The target is an acyl-CoA thioesterase from Bradyrhizobium; the sequence shown may be one domain of it.

Target sequence: MDQEVRDRIADCSFRIYHRDIDMRGLVHTGTYVAYFESAANDMLRRSGVLGFFKPQPGAFAWVVRRVELTFHRPLAIDDLLHVSVTVARVGKSSLLFDGRIDRDGDALGDDPSVSASIVWVYVDASAQGAAPIPDEARAALLPLASTG

Starting binder, a 93-residue minibinder: RRIRAKVYRYDDDDDDDDDDVVEVDVDVEVSEDGKKTITLDVDVADLAKNPDIISDILAILLDLLYYVENSTEDSRFHFNLGDKYYVVSIVEN

Predicted starting complex, target first:
């Protein structure tokens, strides 16, 4: 496989089906969030760090704090979507992901069809607040942000 | 132009657990070039208390955003998702 082609492969791809559209023919916005979550998991798995996001001991958990989606171009049933996610920042208790969805067949351009900014937070339910990312996980995650 | 709403969740299976009222801020902005930006932001304390509700919030997000865009102030919407109950209040349109 050509290395340049392999470097441009999205984290995952989805085709828009009837179940993904509302009665007006527009893609449900929540579907895009699910696509980005799938892409994040695939990227983290490929990077060897997905294990840090499995169920946590005690009252600790990773949760979605914030989702920001920007819609640049409309998408429709039967479009094939290529979804990519990168780690943009590793904070004390948070991860910032940047995501993009490109429609297969679109010309090379600056704007994706959808772009996203998503924040995951490590929380301690017993303290009802954010908790520091465990040192081992943080050390494994930091290099992912430097490749951006 | 911005549209704001708050989302409240109630758990019908309330015996010794509190009703889990989770405030979710939804913000919809349309730029002058027509690009729509949708932001969902949840208080960390609410997430830490109820970490299992995120999938439920994401599941109703699609209808929530439709109603936010097409509703006026003081509109209220009720959703059932399994045994959970949601109220969405539009606070600015």
């Amino acid at each position: 496989m050509d290395q340049e082609v392999r470097d441009r492969i999205a984290d995952c791809s989805f085709r828009i089906y009837h179940r993904d559209i509302d009665m007006r023919g527009l893609v449900h916005t929540g579907t895009y969030v699910a696509y980005f979550e799938s892409a994040a998991n695939d990227m983290l798995r490929r990077s060897g760090v997905l294990g840090f996001f499995k169920p946590q001991p005690g009252a600790f958990a990773w949760v979605v704090r914030r989702v920001e989606l920007t819609f640049h171009r409309p998408l429709a049933i039967d479009d094939l979507l290529h979804v990519s996610v990168t780690v943009a920042r590793v904070g004390k208790s948070s991860l910032l992901f940047d995501g993009r969805i490109d429609r297969d067949g679109d010309a090379l351009g600056d704007d994706p069809s959808v772009s996203a900014s998503i924040v995951w937070v490590y929380v301690d339910a017993s303290a009802q607040g954010a908790a520091p990312i465990p040192d081992e996980a943080r050390a494994a995650l930091l290099p992912l942000a430097s490749t951006g | 132009r911005r549209i704001r709403a708050k989302v409240y969740r109630y758990d019908d299976d309330d015996d010794d657990d509190d009703d889990d009222v989770v405030e979710v801020d939804v913000d919809v902005e349309v730029s002058e070039d027509g690009k729509k930006t949708i932001t969902l932001d949840v208080d960390v304390a609410d997430l830490a208390k109820n970490p299992d509700i995120i999938s439920d919030i994401l599941a109703i997000l699609l209808d929530l955003l439709y109603y936010v865009e097409n509703s006026t102030e003081d509109s209220r919407f009720h959703f059932n998702l399994g045994d959970k109950y949601y109220v969405v209040s539009i606070v600015e349109n």

The structures and binding effects described here are all computed; plausible as they may be, none has been measured.

Trial 1 makes two substitutions in the starting design, K36L on the binder's third strand and I54F on its second helix. No real change in binding is predicted, so the starting design remains the current lead. Binder residue 36 pairs with target F71 through its backbone, and that hydrogen bond survives; the new leucine also lays its side chain against F71. At position 54, isoleucine touches only V64 of the target, whereas phenylalanine reaches V64, R65, R66 and V67. The contacts don't explain why this broader coverage brings no predicted gain.

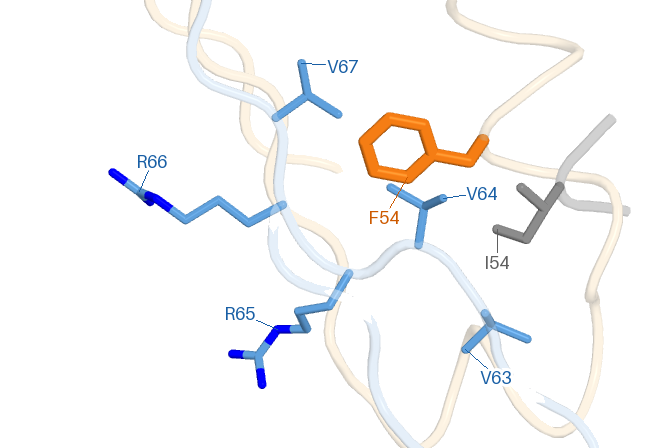
The I54F substitution, with the old side chain in gray, the new one in orange and target residues V63, V64, R65, R66 and V67 in blue. In every panel, a dashed line is a polar contact in that particular model; the text counts only contacts that most of the models share.

Trial 2 combines K35E and L40F, both on strand 3, with L47W on helix 1. The set is expected to hurt binding, and the current lead stands. In the lead, K35 hydrogen-bonds to target H72, rests against it and forms a salt bridge with D111. Glutamate keeps the H72 contacts but loses the bridge, probably because its negative charge cannot pair with an aspartate. F40 retains the backbone hydrogen bond to V67 that L40 makes. W47 gives up its contact with R65, though it still covers V63 and V64 and adds a hydrogen bond to the backbone of V64. Nearby, binder L62 moves from H28 to G30 and V33. The three effects can't be separated.

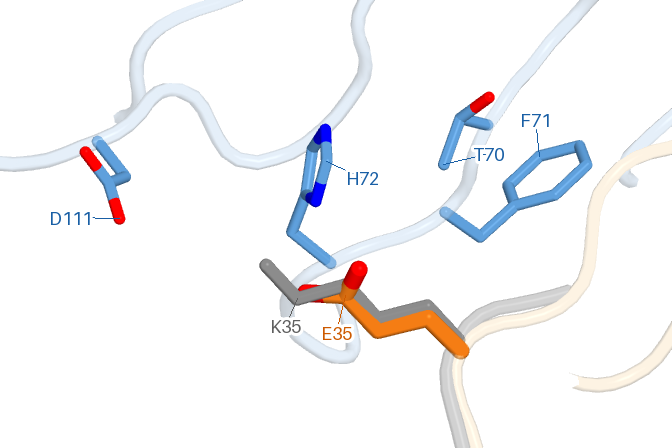
The K35E substitution, shown with target residues T70, F71, H72 and D111.

Trial 3 places a larger side chain at each of two positions: L40W on strand 3 and V44I at the start of helix 1. A predicted loss follows, and the lead is unchanged. W40 keeps the backbone bond to V67 and gains side-chain contact with V67 and V33. I44 still touches R65 and G129 of the target but no longer A130. The whole binder shifts in the model: L58 leaves V33, L62 trades H28 for V33, and E69 picks up a hydrogen bond to T29. One reading is that the bulk of tryptophan is accommodated only by moving its neighbors, but V44I may contribute too.

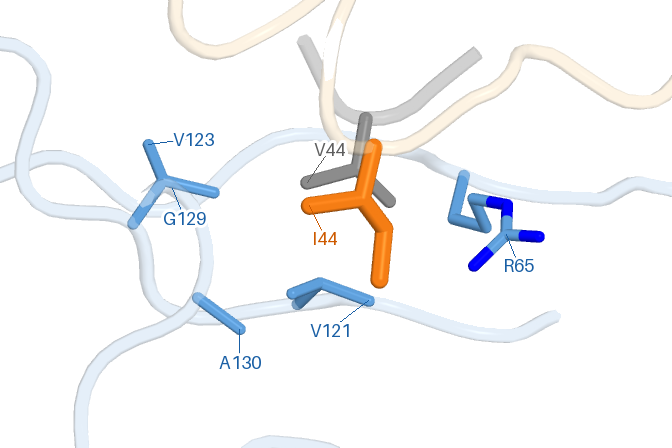
The V44I substitution, shown with target residues R65, V121, V123, G129 and A130.

Trial 4 puts two polar residues on strand 3, I38T and L40D. The predicted loss is large, and neither substitution is kept. In the lead, I38 pairs with target L69 through its backbone and sets its side chain against F71, while L40 pairs with V67. The model can't place this variant with confidence, so there are no new contacts to compare. A likely factor is the exchange of nonpolar side chains for a polar one and a charged one beside a largely nonpolar stretch of the target, though the pair doesn't show which matters more.

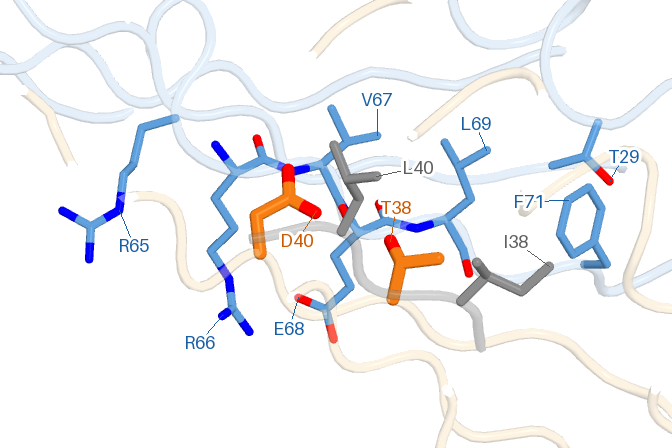
The I38T and L40D substitutions, with the variant laid onto the earlier design's pose, near target residues T29, R65, R66, V67, E68, L69 and F71.

Trial 5 joins L40K on strand 3 to L62P and L65I on helix 2. Binding is expected to suffer badly, and the lead carries on as before. Before the change, L40 pairs with V67 through its backbone, L62 lies against H28, and L65 comes only marginally near T29. Afterward, the prediction offers no dependable placement. Proline is a poor fit within a helix, which could by itself disturb this face of the binder, but the lysine at position 40 is an equally open suspect.

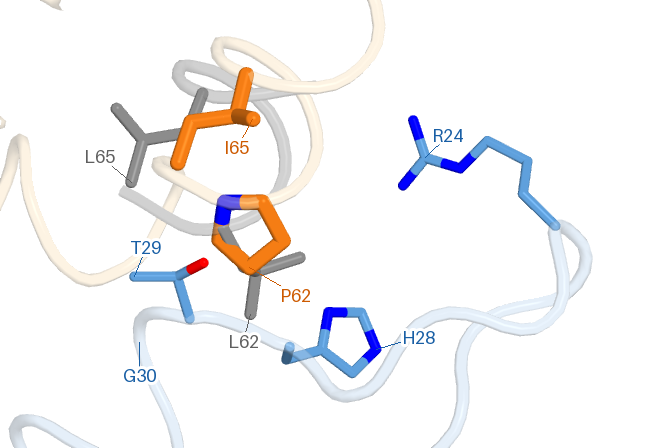
The L62P and L65I substitutions, shown with target residues R24, H28, T29 and G30.

Trial 6 pairs L40E on strand 3 with Y66F on helix 2. Again a large loss is predicted, and the lead holds. L40 has its backbone bond to V67, and Y66 rests on target R24; what becomes of either contact is unknown, because the variant's position is too uncertain to read. Y66F removes only a hydroxyl group, so the new negative charge at position 40 seems the more likely source of trouble, though this trial can't prove it.

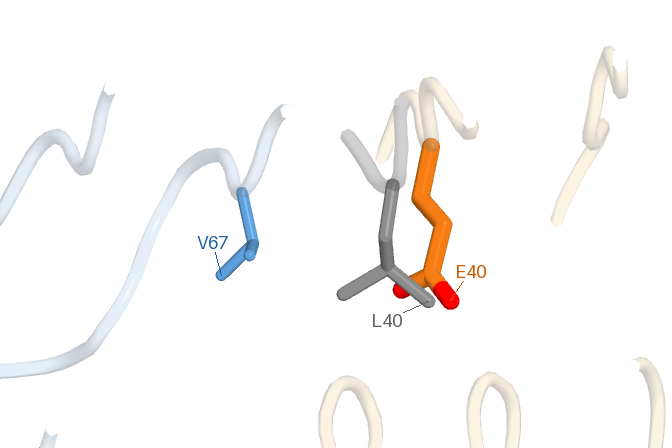
The L40E substitution, shown with target residue V67.

Trial 7 brings in V42Y at the end of strand 3 and A48T on helix 1. The result is a predicted loss, leaving the lead in place. V42 makes two backbone hydrogen bonds to target R65; Y42 has neither and touches V63 instead. T48 settles against A125, which A48 only grazes. The strand also slips along its partner: K36 now pairs with L69 rather than F71, I38 with V67 and L40 with R65, while K35 loses H72. Tyrosine's size may be what disturbs this register, although A48T is present as well.

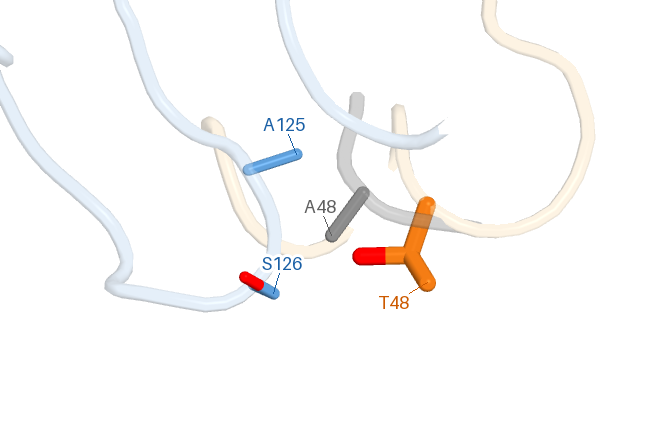
The A48T substitution, with the old binder laid onto the new pose, near target residues A125 and S126.

Trial 8 changes two strand 3 positions, K35Y and L40G. This too is expected to hurt, and the lead does not change. Y35 still lies against H72 but lacks the lysine's hydrogen bond to it and the salt bridge with D111. G40 preserves the backbone bond to V67. Elsewhere L58 gains V67 and Y66 gains M23, while V42 loses its backbone pairing with R65. An uncharged tyrosine cannot replace the lysine's bridge to D111, which may account for part of the loss; the glycine may account for the rest.

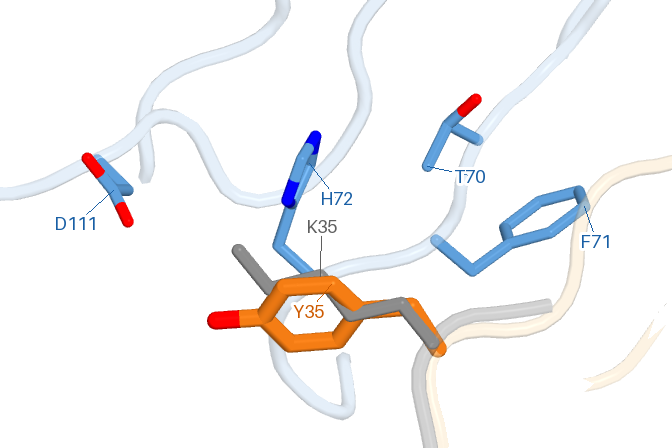
The K35Y substitution, shown with target residues T70, F71, H72 and D111.

Trial 9 sets two phenylalanines on strand 3, K36F and L40F. A loss is predicted, and the lead stays put. F36 covers T29 and F71, but its backbone bond moves from F71 to L69. F40 loses the bond to V67 and is left with only glancing contact there and at R65. V42 loses its pairing with R65, V44 its contact with R65, and L62 its contact with H28. The extra aromatic contact thus comes with a disturbed strand, perhaps because two bulky rings are hard to fit together here.

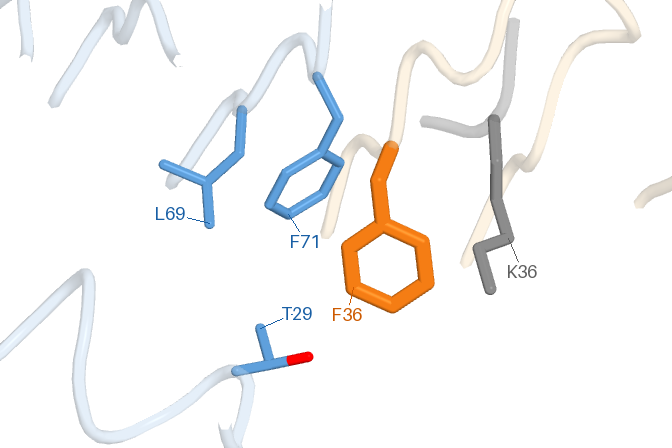
The K36F substitution, with the old binder laid onto the new pose, near target residues T29, L69 and F71.

Trial 10 consists of L40V on strand 3 and E69D on helix 2. Here there is a predicted gain, and the double variant becomes the current lead. V40 makes the same backbone bond to V67 that L40 made. V44 now reaches V121 of the target, while L62 gives up H28. Neither glutamate nor aspartate at position 69 has a steady target contact, so L40V is the likelier contributor, though it isn't isolated. Valine is shorter than leucine yet still nonpolar, which may suit this spot.

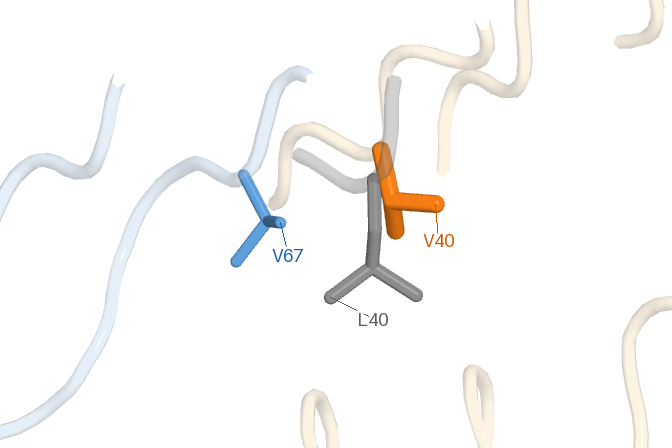
The L40V substitution, shown with target residue V67.

Trial 11 starts from that new lead and adds K35N and K36L, neighbors on strand 3. Predicted binding is essentially level, so neither is adopted. N35 keeps a hydrogen bond to H72 but loses the broader contact with it and the salt bridge with D111. L36 keeps its backbone bond to F71 and adds side-chain contact, as in the first trial. On the helices, A48 gains A125 and L58 gains T29. The nonpolar contact at F71 may offset the charge pairing lost at D111.

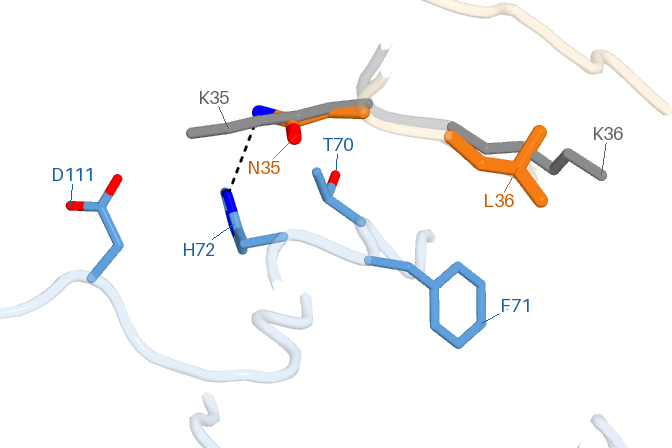
The K35N and K36L substitutions, shown with target residues T70, F71, H72 and D111.

Trial 12 substitutes K35G on strand 3 and K49R on helix 1. The pair is expected to weaken binding, and the lead is retained. G35 loses everything the lysine had at H72 and D111, keeping only a faint touch on F71. K49 is just within reach of Q128, and R49 has no steady contact at all. L58 does gain T29. Since glycine has no side chain to offer H72 or D111, position 35 is the more probable cause.

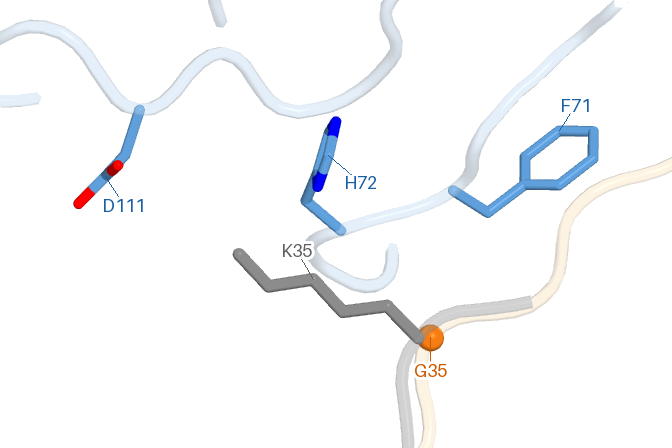
The K35G substitution, shown with target residues F71, H72 and D111.

Trial 13 alters three positions: T39V on strand 3, and S55K and L58G on helix 2. Together they give a predicted gain and form the new current lead. V39 touches E68 as well as R66, where T39 touched only R66. K55 rests on V33 and forms a salt bridge with E37, replacing a serine with no steady contact. G58 gives up the leucine's contacts with V33 and V67, but its backbone now hydrogen-bonds to T29 and G30. I54 also gains V67, and A48 gains A125, although D63 ends up near the like-charged D22. Lysine's positive charge plainly suits E37, but the gain can't be divided among the three.

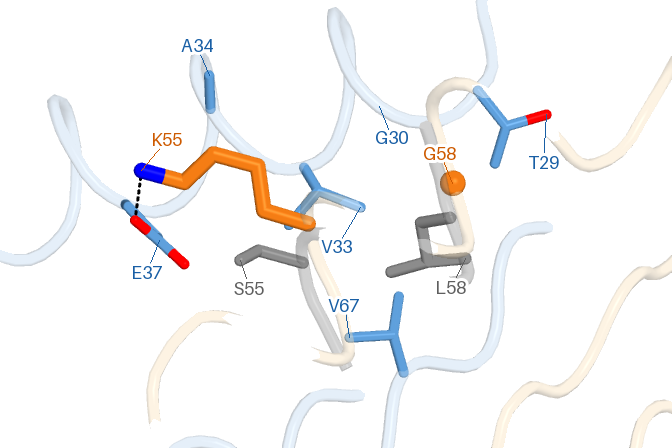
The L58G and S55K substitutions, shown with target residues T29, G30, V33, A34, E37 and V67.

Trial 14 applies V40P and D41N to strand 3 and K55N to helix 2. A large loss is predicted, and all three are dropped. The lead has V40 paired with V67 through its backbone, D41 in salt bridges with R65 and R66, and K55 bridged to E37. No trustworthy pose emerges for the variant. Proline has no backbone N–H to give to strand pairing, and both asparagines remove a charge that faces an opposite one, so each change is a plausible culprit.

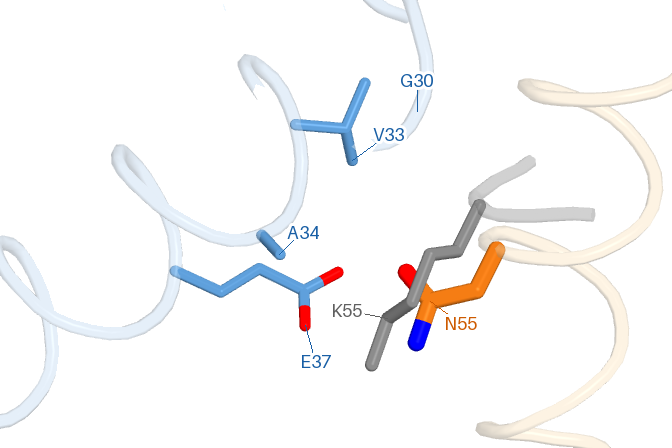
The K55N substitution, with the variant laid onto the earlier design's pose, near target residues G30, V33, A34 and E37.

Trial 15 tries K35V on strand 3 with K55A on helix 2. The predicted loss is large once more, and the lead remains. V35 only grazes T70, F71 and H72, without the lysine's hydrogen bond or its bridge to D111. A55 has no steady contact, so V33 and the salt bridge with E37 are both lost. Two charge pairings vanish at once, which may explain the result, but not which one counts for more.

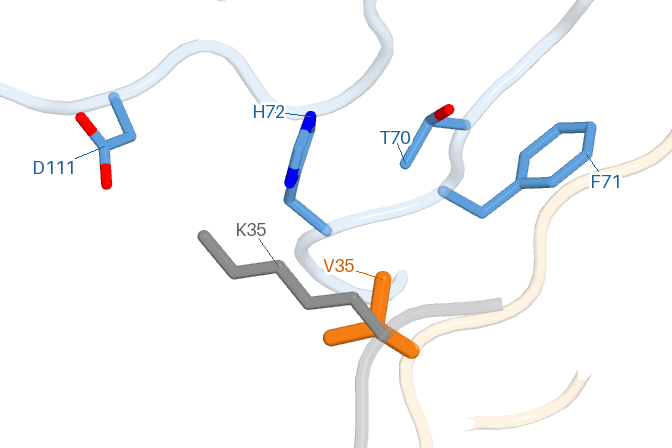
The K35V substitution, shown with target residues T70, F71, H72 and D111.

Trial 16 repeats K35V, this time with G58T on helix 2 and K55 left in place. Now a gain is predicted, and the variant becomes the current lead. V35 again makes only light contact and loses the bridge to D111. T58 touches T29 and V33 and keeps the backbone bond to G30, though not the one to T29. D41 loses its bridge to R66, and A48 its contact with A125. Threonine's small side chain probably helps by restoring contact that glycine can't make. Set beside the previous trial, the result also suggests that losing K55 did more harm there than losing K35, unless G58T masks the cost of K35V.

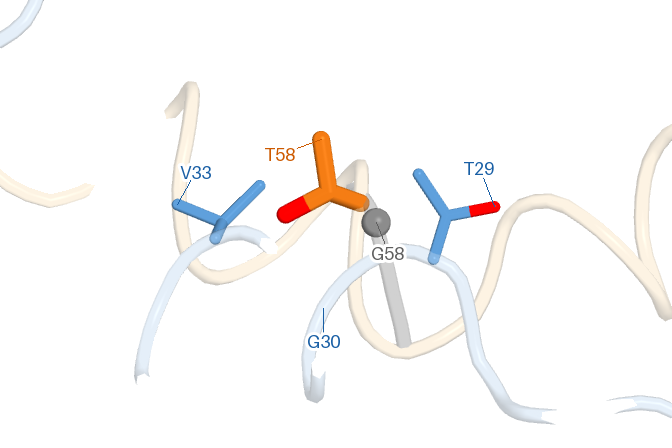
The G58T substitution, shown with target residues T29, G30 and V33.

The trials end there, and this last lead is the best design overall, with a large predicted gain over the start. It carries K35V, T39V, L40V, S55K, L58T and E69D.

Final binder: RRIRAKVYRYDDDDDDDDDDVVEVDVDVEVSEDGVKTIVVDVDVADLAKNPDIIKDITAILLDLLYYVDNSTEDSRFHFNLGDKYYVVSIVEN

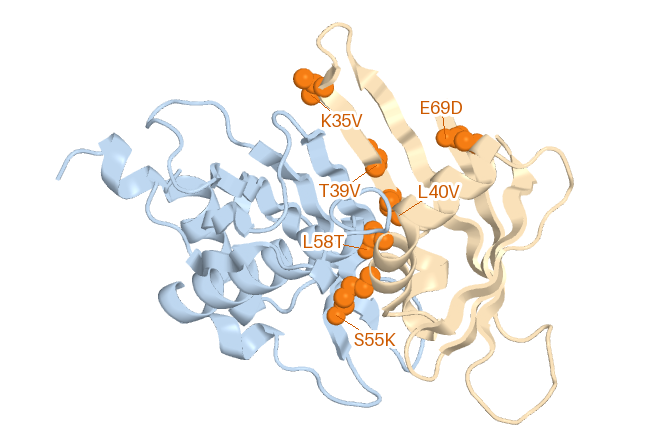
The whole final complex, with the target in pale blue, the binder in pale orange, and the side chains that differ from the starting design as orange spheres.

What the predictions favor for this target is, above all, a binder strand that pairs cleanly with the target strand running from R65 to F71. Binder positions 36, 38, 40 and 42 carry that backbone pairing. Position 40 is the most thoroughly tried. Valine appears in both later gains; phenylalanine, tryptophan and glycine each came with a loss, and aspartate, glutamate, lysine and proline with large ones. Every one of those changes had company, but together they favor a modest nonpolar side chain there. Position 36 tolerates leucine against F71, while phenylalanine came with a shifted strand. At 42, valine is the safer choice than tyrosine.

Charge belongs where the target offers its opposite. An aspartate at 41 faces R65 and R66, and a lysine at 55 faces E37; both sets of changes that removed K55 brought large predicted losses, though never alone. Position 35 is more forgiving: its lysine can pair with D111, yet the best design has valine there.

On helix 2, position 58 sits close to T29, G30 and V33, where a small residue seems to suit better than leucine, with threonine in the best design. Nonpolar residues at 44, 47 and 54 cover R65, V63 and V64, and extra bulk at these sites brought no predicted gain. The things to avoid are bulk, charge or proline at position 40, proline within helix 2, and the loss of the charges at 41 and 55.